An antibody Fv against a DUF1801 protein from Maritalea

How does an antibody grip a surface with so little grease on it? Our target is a DUF1801 domain-containing protein from Maritalea, and the site mixes small residues, polar amides and flexible, positively charged side chains. A binder has to find what packing it can while replacing the hydrogen bonds that these groups would otherwise make with water. All structures and effects on binding here are computed estimates, and none has been tested by experiment.

The target: MSVVQTLILKIKAKTHLSDIIDQKIGEYQTAHRDVLCQLRALIHQVGANTAGCGQIVEALKWNQISFLTQKPKSGTTIRFDKNSSGTISLYVNCNTSLIERFRHHYPKDFTYIGTREVVLPADLSVVKTELAHMIAMALTYHQNKRNQI

The starting Fv: VH: DVQLQESGPSLVKPSQTLSLTCSVTGDSIADFQWSWIRKFPGNRLEYMGYVDFLGRAVYNPSLKSRISITRDTSKNQYYLDLNSVTTEDTATYYCANGALNYWGQGTLVTVSA VL: DIVLTQSPATLSVTPGNSVSLSCRASQSVGSNLHWYQQKSHESPRLLIKAADTLMSGIPSRFSGSGSGTDFTLSINSVETEDFGMYFCQQYSNNSYTFGGGTKLEIK

Here is the predicted structure of the unmutated complex.
């Protein structure tokens, strides 16, 4: 493999991570794209402002836009995708207590389906504060099991 | 983009309540956790507590029941009340976000008769 | 409470030389440790998040390492703007605590 071919592969690898999420968002209808972009921005903002939160890593998990934490692995994976109601849902690992905790704090602000899904409204501005809190809980899920502060 | 600024009296008499305001610009305080920290003469830092997304406060146990941290989301402000102060409460008081990566300028409060 | 012990209390260095600052915790904090710089008449500035993650806008001559109970802040080729106080802070359990600080001063 030539030096030029190696450099091209390194550029594609770096571009692949960022462009894959941008490209995946672009596959959605315009209204969903706007919501997904707002959610992506909110996740990074909450992570940067929440004590104990690890580095946010973007990925595709089973073709769904996903957000993980590392250094430390402070929380559980958050995923977003369209749902059957025509909006976007937030998904968390079903083996966590997060949906139960979300329902406890926000029993009337969202529709919760099973143990992993929160149905989001089309206009996120009406629930931004509640959603920011839920994101913070997910991003620090493992950290919070060890801390009471 | 988030900016914090402390305000309040620079001099408080012993046994009185120290009351400070933190004014936040750049984001809504409803969306994050917000902290108070103080720095004593001699450069010792003490974390005092925070107010959370629900307006609930968590306090440093060393301050016991003397401390109250509250907020007013309509004014985008949060507050520190420290009761029954002594000269040992003389310090520079800082407001900061929950992750402690945005700090106010700090305000020196002197407790003396 | 978790006690953070920083050493040395004062470190005198000639600009251009490299230094290491130590922070030791009385019990494990995992990677839940931050490093702050505070220059005279300024507010504390977060340098290193989560033991080893350099904050945006912080020069690459700063680095952090360690986990559990032993942590190090390293400054390669100290510059005159680096003089001031350095604090570690833990956020692992029931309370957030700060170390006593290390003063970095010109030799």
């Amino acid at each position: 493999m030539s030096v030029v071919q190696t450099l091209i592969l390194k550029i594609k690898a770096k571009t692949h991570l960022s462009d894959i999420i941008d490209q995946k968002i672009g596959e959605y209808q315009t209204a969903h794209r706007d919501v997904l972009c707002q959610l992506r921005a909110l996740i990074h903002q909450v992570g940067a402002n929440t004590a104990g939160c690890g580095q946010i890593v973007e990925a595709l998990k089973w073709n769904q836009i996903s957000f993980l934490t590392q250094k430390p692995k402070s929380g559980t994976t958050i995923r977003f995708d369209k749902n059957s109601s025509g909006t976007i849902s937030l998904y968390v690992n079903c083996n966590t207590s997060l949906i139960e905790r979300f329902r406890h704090h926000y029993p009337k602000d969202f529709t919760y389906i099973g143990t992993r899904e929160v149905v989001l409204p089309a206009d996120l501005s009406v629930v931004k504060t509640e959603l920011a809190h839920m994101i913070a809980m997910a991003l620090t899920y493992h950290q919070n099991k060890r801390n009471q502060i | 983009d988030v900016q914090l600024q402390e305000s309040g009296p620079s001099l408080v008499k012993p046994s009185q309540t120290l009351s400070l305001t933190c004014s936040v610009t750049g984001d809504s305080i409803a969306d994050f956790q917000w902290s108070w920290i103080r720095k004593f003469p001699g450069n010792r830092l003490e974390y005092m507590g925070y107010v959370d997304f629900l307006g609930r406060a968590v306090y440093n146990p060393s301050l016991k029941s003397r401390i109250s941290i509250t907020r007013d989301t309509s004014k985008n402000q949060y507050y520190l009340d420290l009761n029954s102060v002594t000269t040992e409460d003389t310090a520079t008081y800082y407001c900061a976000n929950g992750a402690l990566n945005y700090w106010g300028q700090g305000t020196l409060v002197t407790v003396s008769a | 409470d978790i006690v953070l012990t920083q050493s040395p209390a004062t470190l005198s260095v000639t600009p251009g030389n490299s230094v290491s600052l130590s922070c030791r915790a009385s019990q494990s904090v995992g990677s839940n440790l931050h490093w702050y710089q505070q220059k005279s008449h300024e507010s504390p500035r977060l340098l290193i998040k989560a033991a080893d993650t350099l904050m945006s806008g912080i020069p690459s001559r700063f680095s952090g390492s360690g986990s559990g109970t032993d942590f190090t802040l390293s400054i390669n080729s100290v510059e005159t703007e680096d003089f001031g106080m350095y604090f570690c802070q833990q956020y692992s359990n029931n309370s957030y605590t700060f170390g006593g600080g290390t003063k970095l001063e010109i030799k």

HC marks the antibody's heavy chain and LC its light chain, each numbered sequentially. Residues without either label belong to the target. Each step mutates the working design, the best one so far, and is judged against it.

Step 1. We begin in CDR-H3 with HC A99L. The alanine rests against N49 and T50, where a target helix runs into a loop. This mutation is predicted to be strongly deleterious. The model no longer places the antibody reliably, so there are no new contacts to read. A plausible explanation is that leucine needs more room than this spot offers.

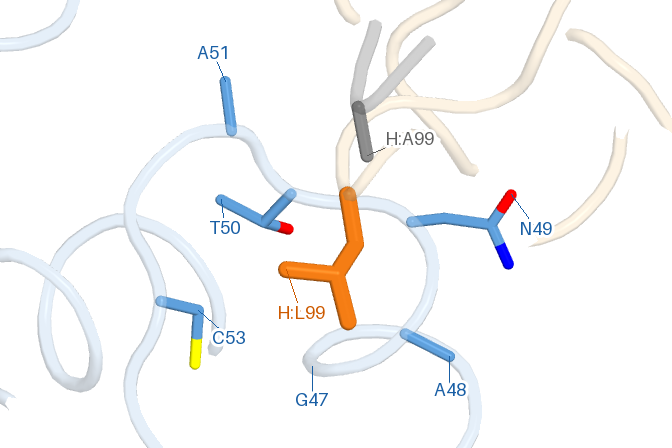
HC A99L near A48, N49, T50 and A51, with the old side chain gray, the new one orange and target residues blue. Each close-up shows one of several predicted models, with close polar atoms joined by dashes; only those that persist from model to model count as bonds in the text.

Step 2. HC D31P, HC F32L and HC L54F come together. HC D31 forms a salt bridge with K128 and a hydrogen bond with T129, HC F32 lies on Q45, V46 and N49, and HC L54 touches Y106 and H133. The prediction is heavily deleterious, and the docking becomes uncertain. Proline cannot reproduce aspartate's polar contacts, and both hydrophobic side chains change shape, but we cannot tell which matters most.

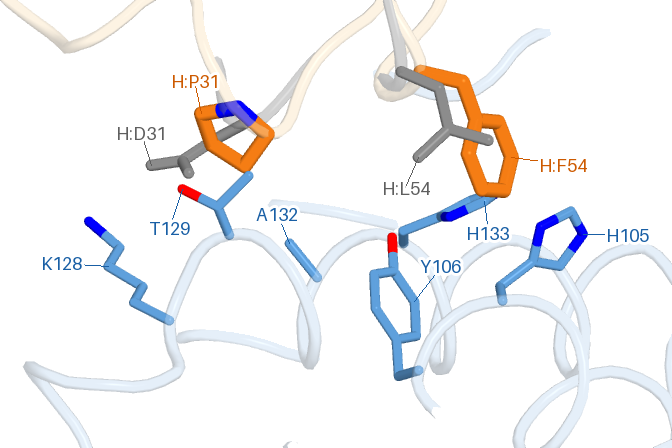
HC L54F and HC D31P overlaid on the earlier pose, near Y106, K128, T129 and H133.

Step 3. HC F32D, on its own, replaces the ring covering Q45, V46 and N49 with a short acid. It is predicted to be severely deleterious, leaving no dependable model of the complex. Aspartate probably covers too little of the helix, and burying its charge beside a valine would be costly.

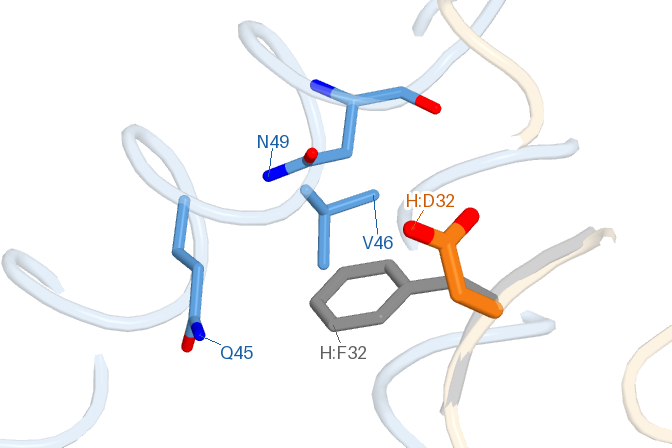
HC F32D overlaid on the earlier pose, beside Q45, V46 and N49.

Step 4. HC F32T puts a small, uncharged residue in place of the same ring on the same helix. Again we get a strongly deleterious prediction and an unresolved binding mode. Charge alone therefore seems unable to explain the previous step, since threonine and aspartate both give up the broad aromatic face.

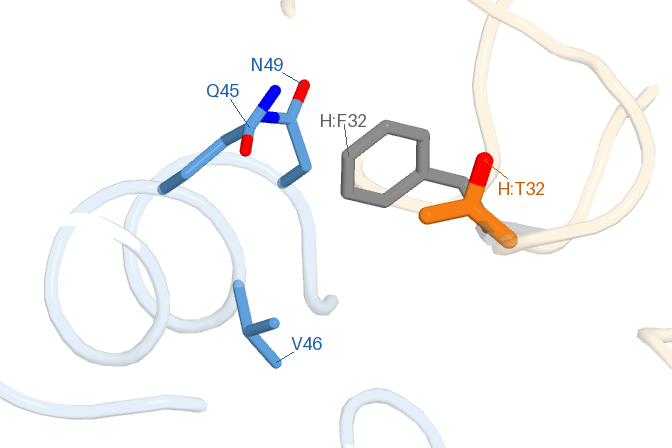
HC F32T overlaid on the earlier pose, facing Q45, V46 and N49.

Step 5. HC N97L changes a CDR-H3 asparagine that hydrogen-bonds to N49. The predicted effect is sharply deleterious, with no trustworthy placement of the Fv. Leucine is roughly the size of asparagine but can neither donate nor accept a side-chain hydrogen bond, so N49 may be left without its partner.

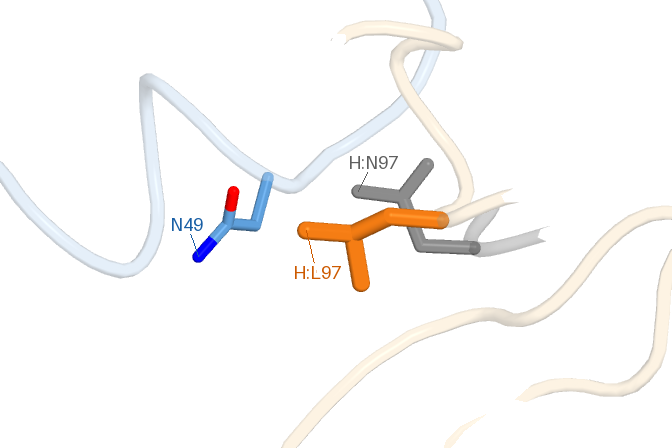
HC N97L next to N49.

Step 6. Here we combine HC G98K, LC T53N and LC S95L. HC G98 grazes N49 and A51, LC T53 brushes K71, and LC S95 has no consistent target contact. The set is predicted to be deleterious, though less so than the preceding ones, and the pose is uncertain. A lysine could crowd CDR-H3, but its effect cannot be separated from those of the other mutations.

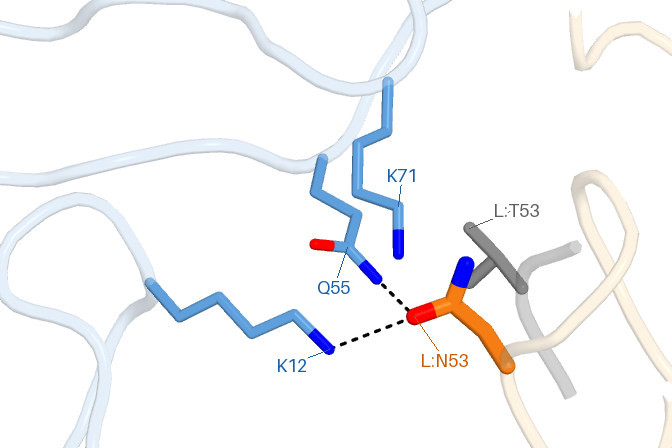
LC T53N with K12, Q55 and K71.

Step 7. Next come HC Y50W, HC V58L and LC N93T. Both heavy-chain residues lean on I149, at the end of the target chain, while LC N93 only skims N147. Together they are predicted to be very deleterious, and the model settles on no clear arrangement. Enlarging both neighbors of I149 might overfill that space, although no mutation is tested alone.

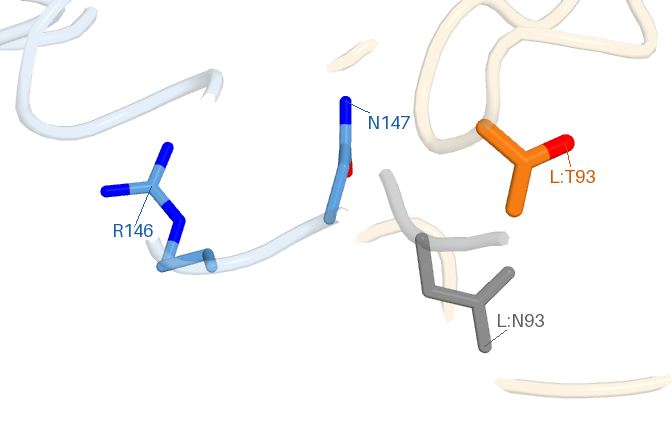
LC N93T near R146 and N147.

Step 8. HC Q33E turns an amide in CDR-H1 into an acid of nearly the same shape. The glutamine makes no lasting contact with the target. This change is predicted to be beneficial, and it enters the working design. The pose shifts, and HC E33 forms a salt bridge with K145. LC D52 also pairs with K71, and the backbone of HC A99 hydrogen-bonds to that of N49. Negative charge likely suits this basic part of the target, though the repositioning may share the credit.

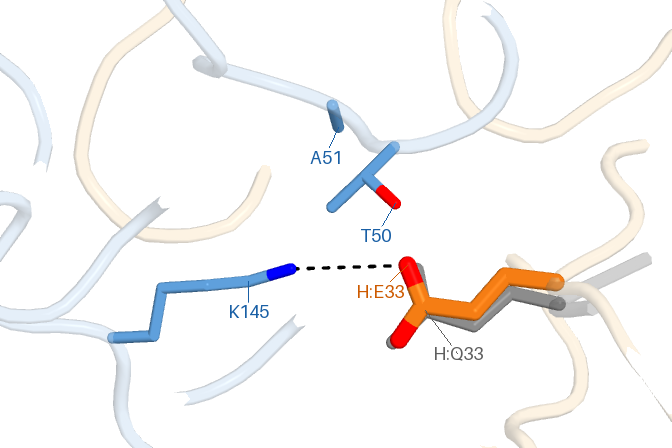
HC Q33E with T50, A51 and K145.

Step 9. HC A99G removes the methyl group from a residue that packs against N49 and T50 and now makes a backbone hydrogen bond to N49. The models predict a beneficial effect, so we keep the glycine. It touches A48 through A51 only lightly, but its neighbors gain: HC N97 packs against N49, HC G98 makes a backbone-to-backbone hydrogen bond with N49, and HC E33 bonds to the backbone of A51. A smaller, more flexible residue apparently lets the loop settle in.

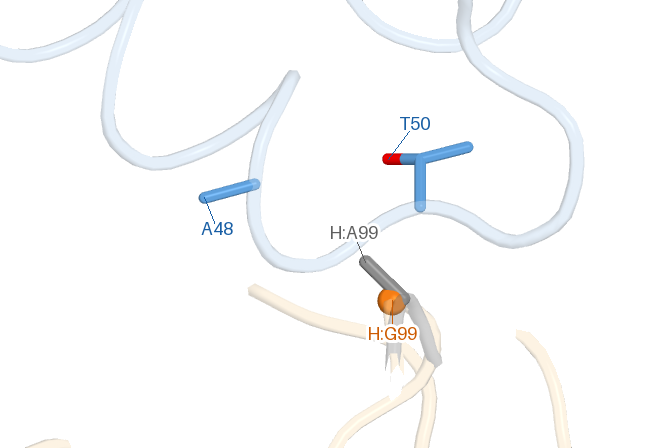
HC A99G near A48 and T50, with the old binder overlaid on the new pose.

Step 10. LC Y91S shortens a CDR-L3 residue whose ring lies over A51 and G52. A large deleterious effect is predicted, and the antibody's position becomes unreliable. Alanine and glycine leave the target backbone exposed for a flat ring to rest on. Serine keeps a hydroxyl but presumably cannot cover that surface.

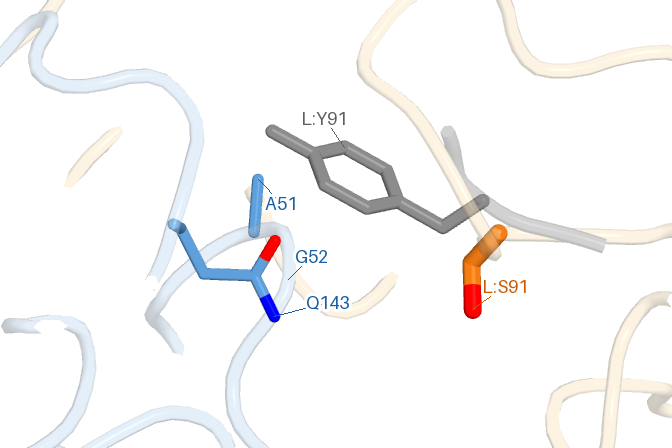
LC Y91S with A51, G52 and Q143.

Step 11. HC G99L replaces the glycine that skims A48 through A51 with a branched hydrophobic residue. It is predicted to be strongly deleterious, without a credible pose to inspect. Glycine ranks above alanine here, and leucine fares badly against both, which points to a tight limit on size.

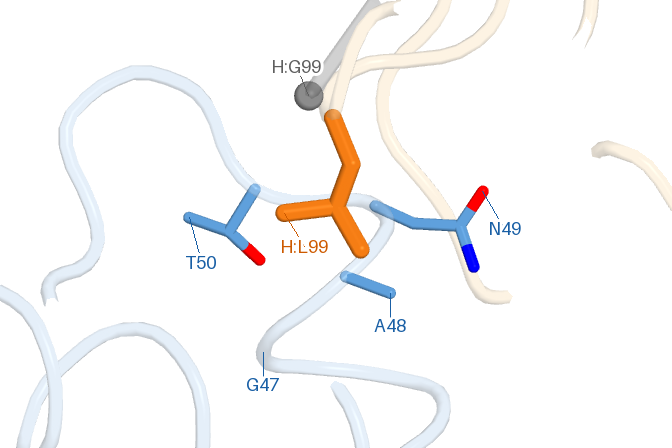
HC G99L overlaid on the earlier pose, near G47, A48, N49 and T50.

Step 12. HC D31N, HC D52N and LC A50W arrive together. HC D31 packs against K128 and T129, with a salt bridge to the lysine and a hydrogen bond to the threonine. HC D52 has no regular contact, and LC A50 touches Q55 and K71. The combination is predicted to be beneficial, and all three mutations are carried forward. HC N31 keeps the bond to T129 but loses the salt bridge, and HC N52 just reaches I149. LC W50 spreads across G54, Q55 and K71 and hydrogen-bonds to the K71 backbone. The indole, offering both a broad surface and a donor, is a plausible source of the gain, but it is never tested alone.

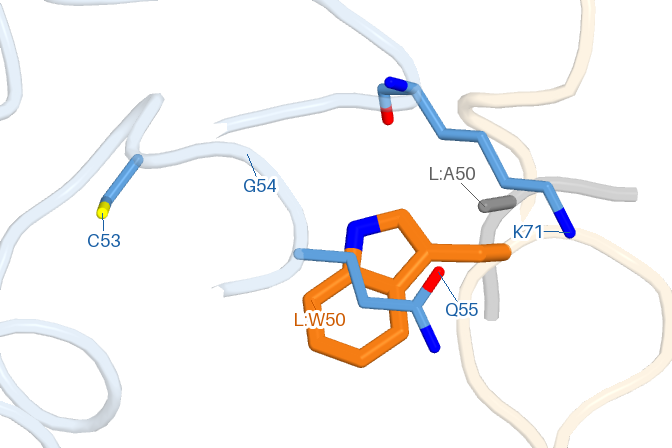
LC A50W with C53, G54, Q55 and K71.

Step 13. HC F53A trims the CDR-H2 ring that sits on A132, H133 and A136 of another helix. The predicted outcome is deleterious. Alanine retains only H133, while HC N97 loses its packing on N49 and HC G98 its backbone bond there. New contacts appear, from HC E33 to T50, HC R56 to I149 and HC N101 to the A48 backbone, but they seem not to make up for the losses. The ring probably fills the space left by the helix's alanines.

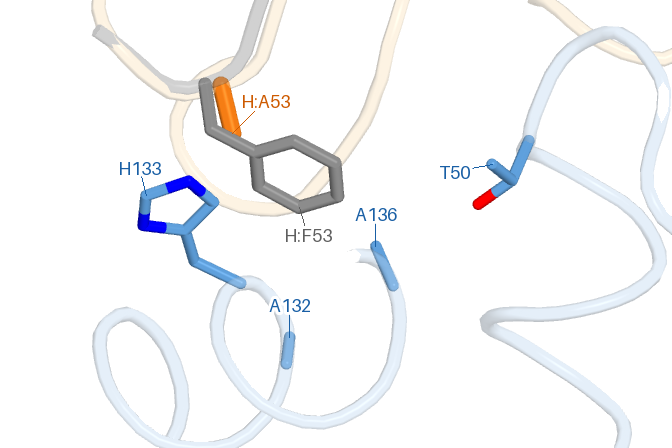
HC F53A with T50, A132, H133 and A136.

Step 14. HC F32W enlarges the aromatic residue on Q45, V46 and N49. It is predicted to be neutral, and we stay with phenylalanine. Tryptophan keeps those contacts and adds L42, but HC D27 loses its hydrogen bond to Q45 and its salt bridge to K128, and HC N97 stops packing on N49. The extra surface may simply be offset by the disturbance nearby.

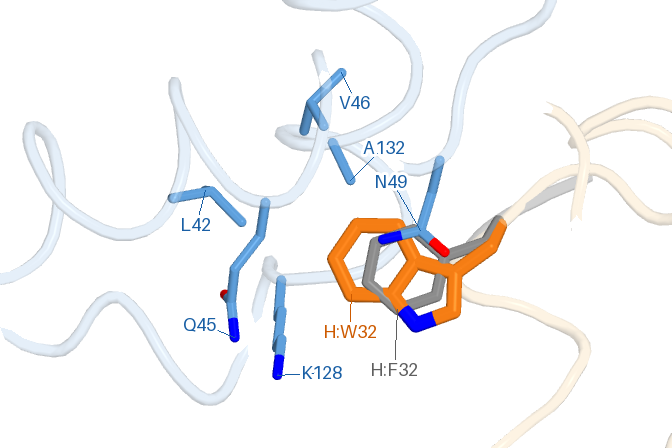
HC F32W with L42, Q45, V46 and N49.

Step 15. HC F53Y adds a hydroxyl to the ring lying on A132, H133 and A136. The prediction is essentially neutral, so the working design stands. Tyrosine preserves the helix contacts and also packs against and hydrogen-bonds to T50, while the backbone bond from HC G98 to N49 disappears. This looks like an even trade, with the ring doing the main work.

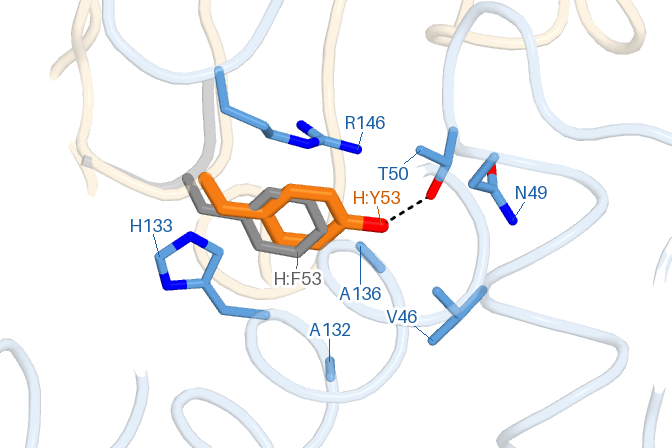
HC F53Y with N49, T50, A132, H133 and A136.

The best design overall comes from step 12 and carries HC D31N, HC Q33E, HC D52N, HC A99G and LC A50W. It has a confidently modeled interface and is predicted to be a large improvement on the start.

Its sequence: VH: DVQLQESGPSLVKPSQTLSLTCSVTGDSIANFEWSWIRKFPGNRLEYMGYVNFLGRAVYNPSLKSRISITRDTSKNQYYLDLNSVTTEDTATYYCANGGLNYWGQGTLVTVSA VL: DIVLTQSPATLSVTPGNSVSLSCRASQSVGSNLHWYQQKSHESPRLLIKWADTLMSGIPSRFSGSGSGTDFTLSINSVETEDFGMYFCQQYSNNSYTFGGGTKLEIK

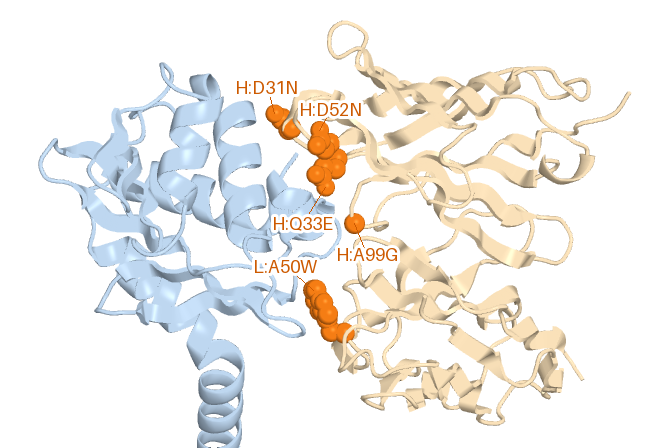
The final complex, with the target pale blue, the binder pale orange and side chains that differ from the start as orange spheres.

So what does this target want? The predictions favor aromatic rings over its small residues: HC F32 on Q45, V46 and N49, HC F53 on A132, H133 and A136, and LC Y91 on A51 and G52. Tryptophan at HC 32 or tyrosine at HC 53 does about as well. LC W50 on G54, Q55 and K71 fits the pattern, though its support comes from a combined change.

At N49, the models prefer a close, polar fit, with an amide at HC 97 and glycine at HC 99. In the final complex, both HC G98 and HC G99 hydrogen-bond to the N49 backbone. Around this center, acids meet the target's positive charges: HC D27 pairs with K128, LC D52 with K71, and HC E33 with R146, which takes over from K145 as its partner. The predictions argue against shrinking the rings at HC 32, HC 53 and LC 91, removing the polar group at HC 97, or adding bulk at HC 99.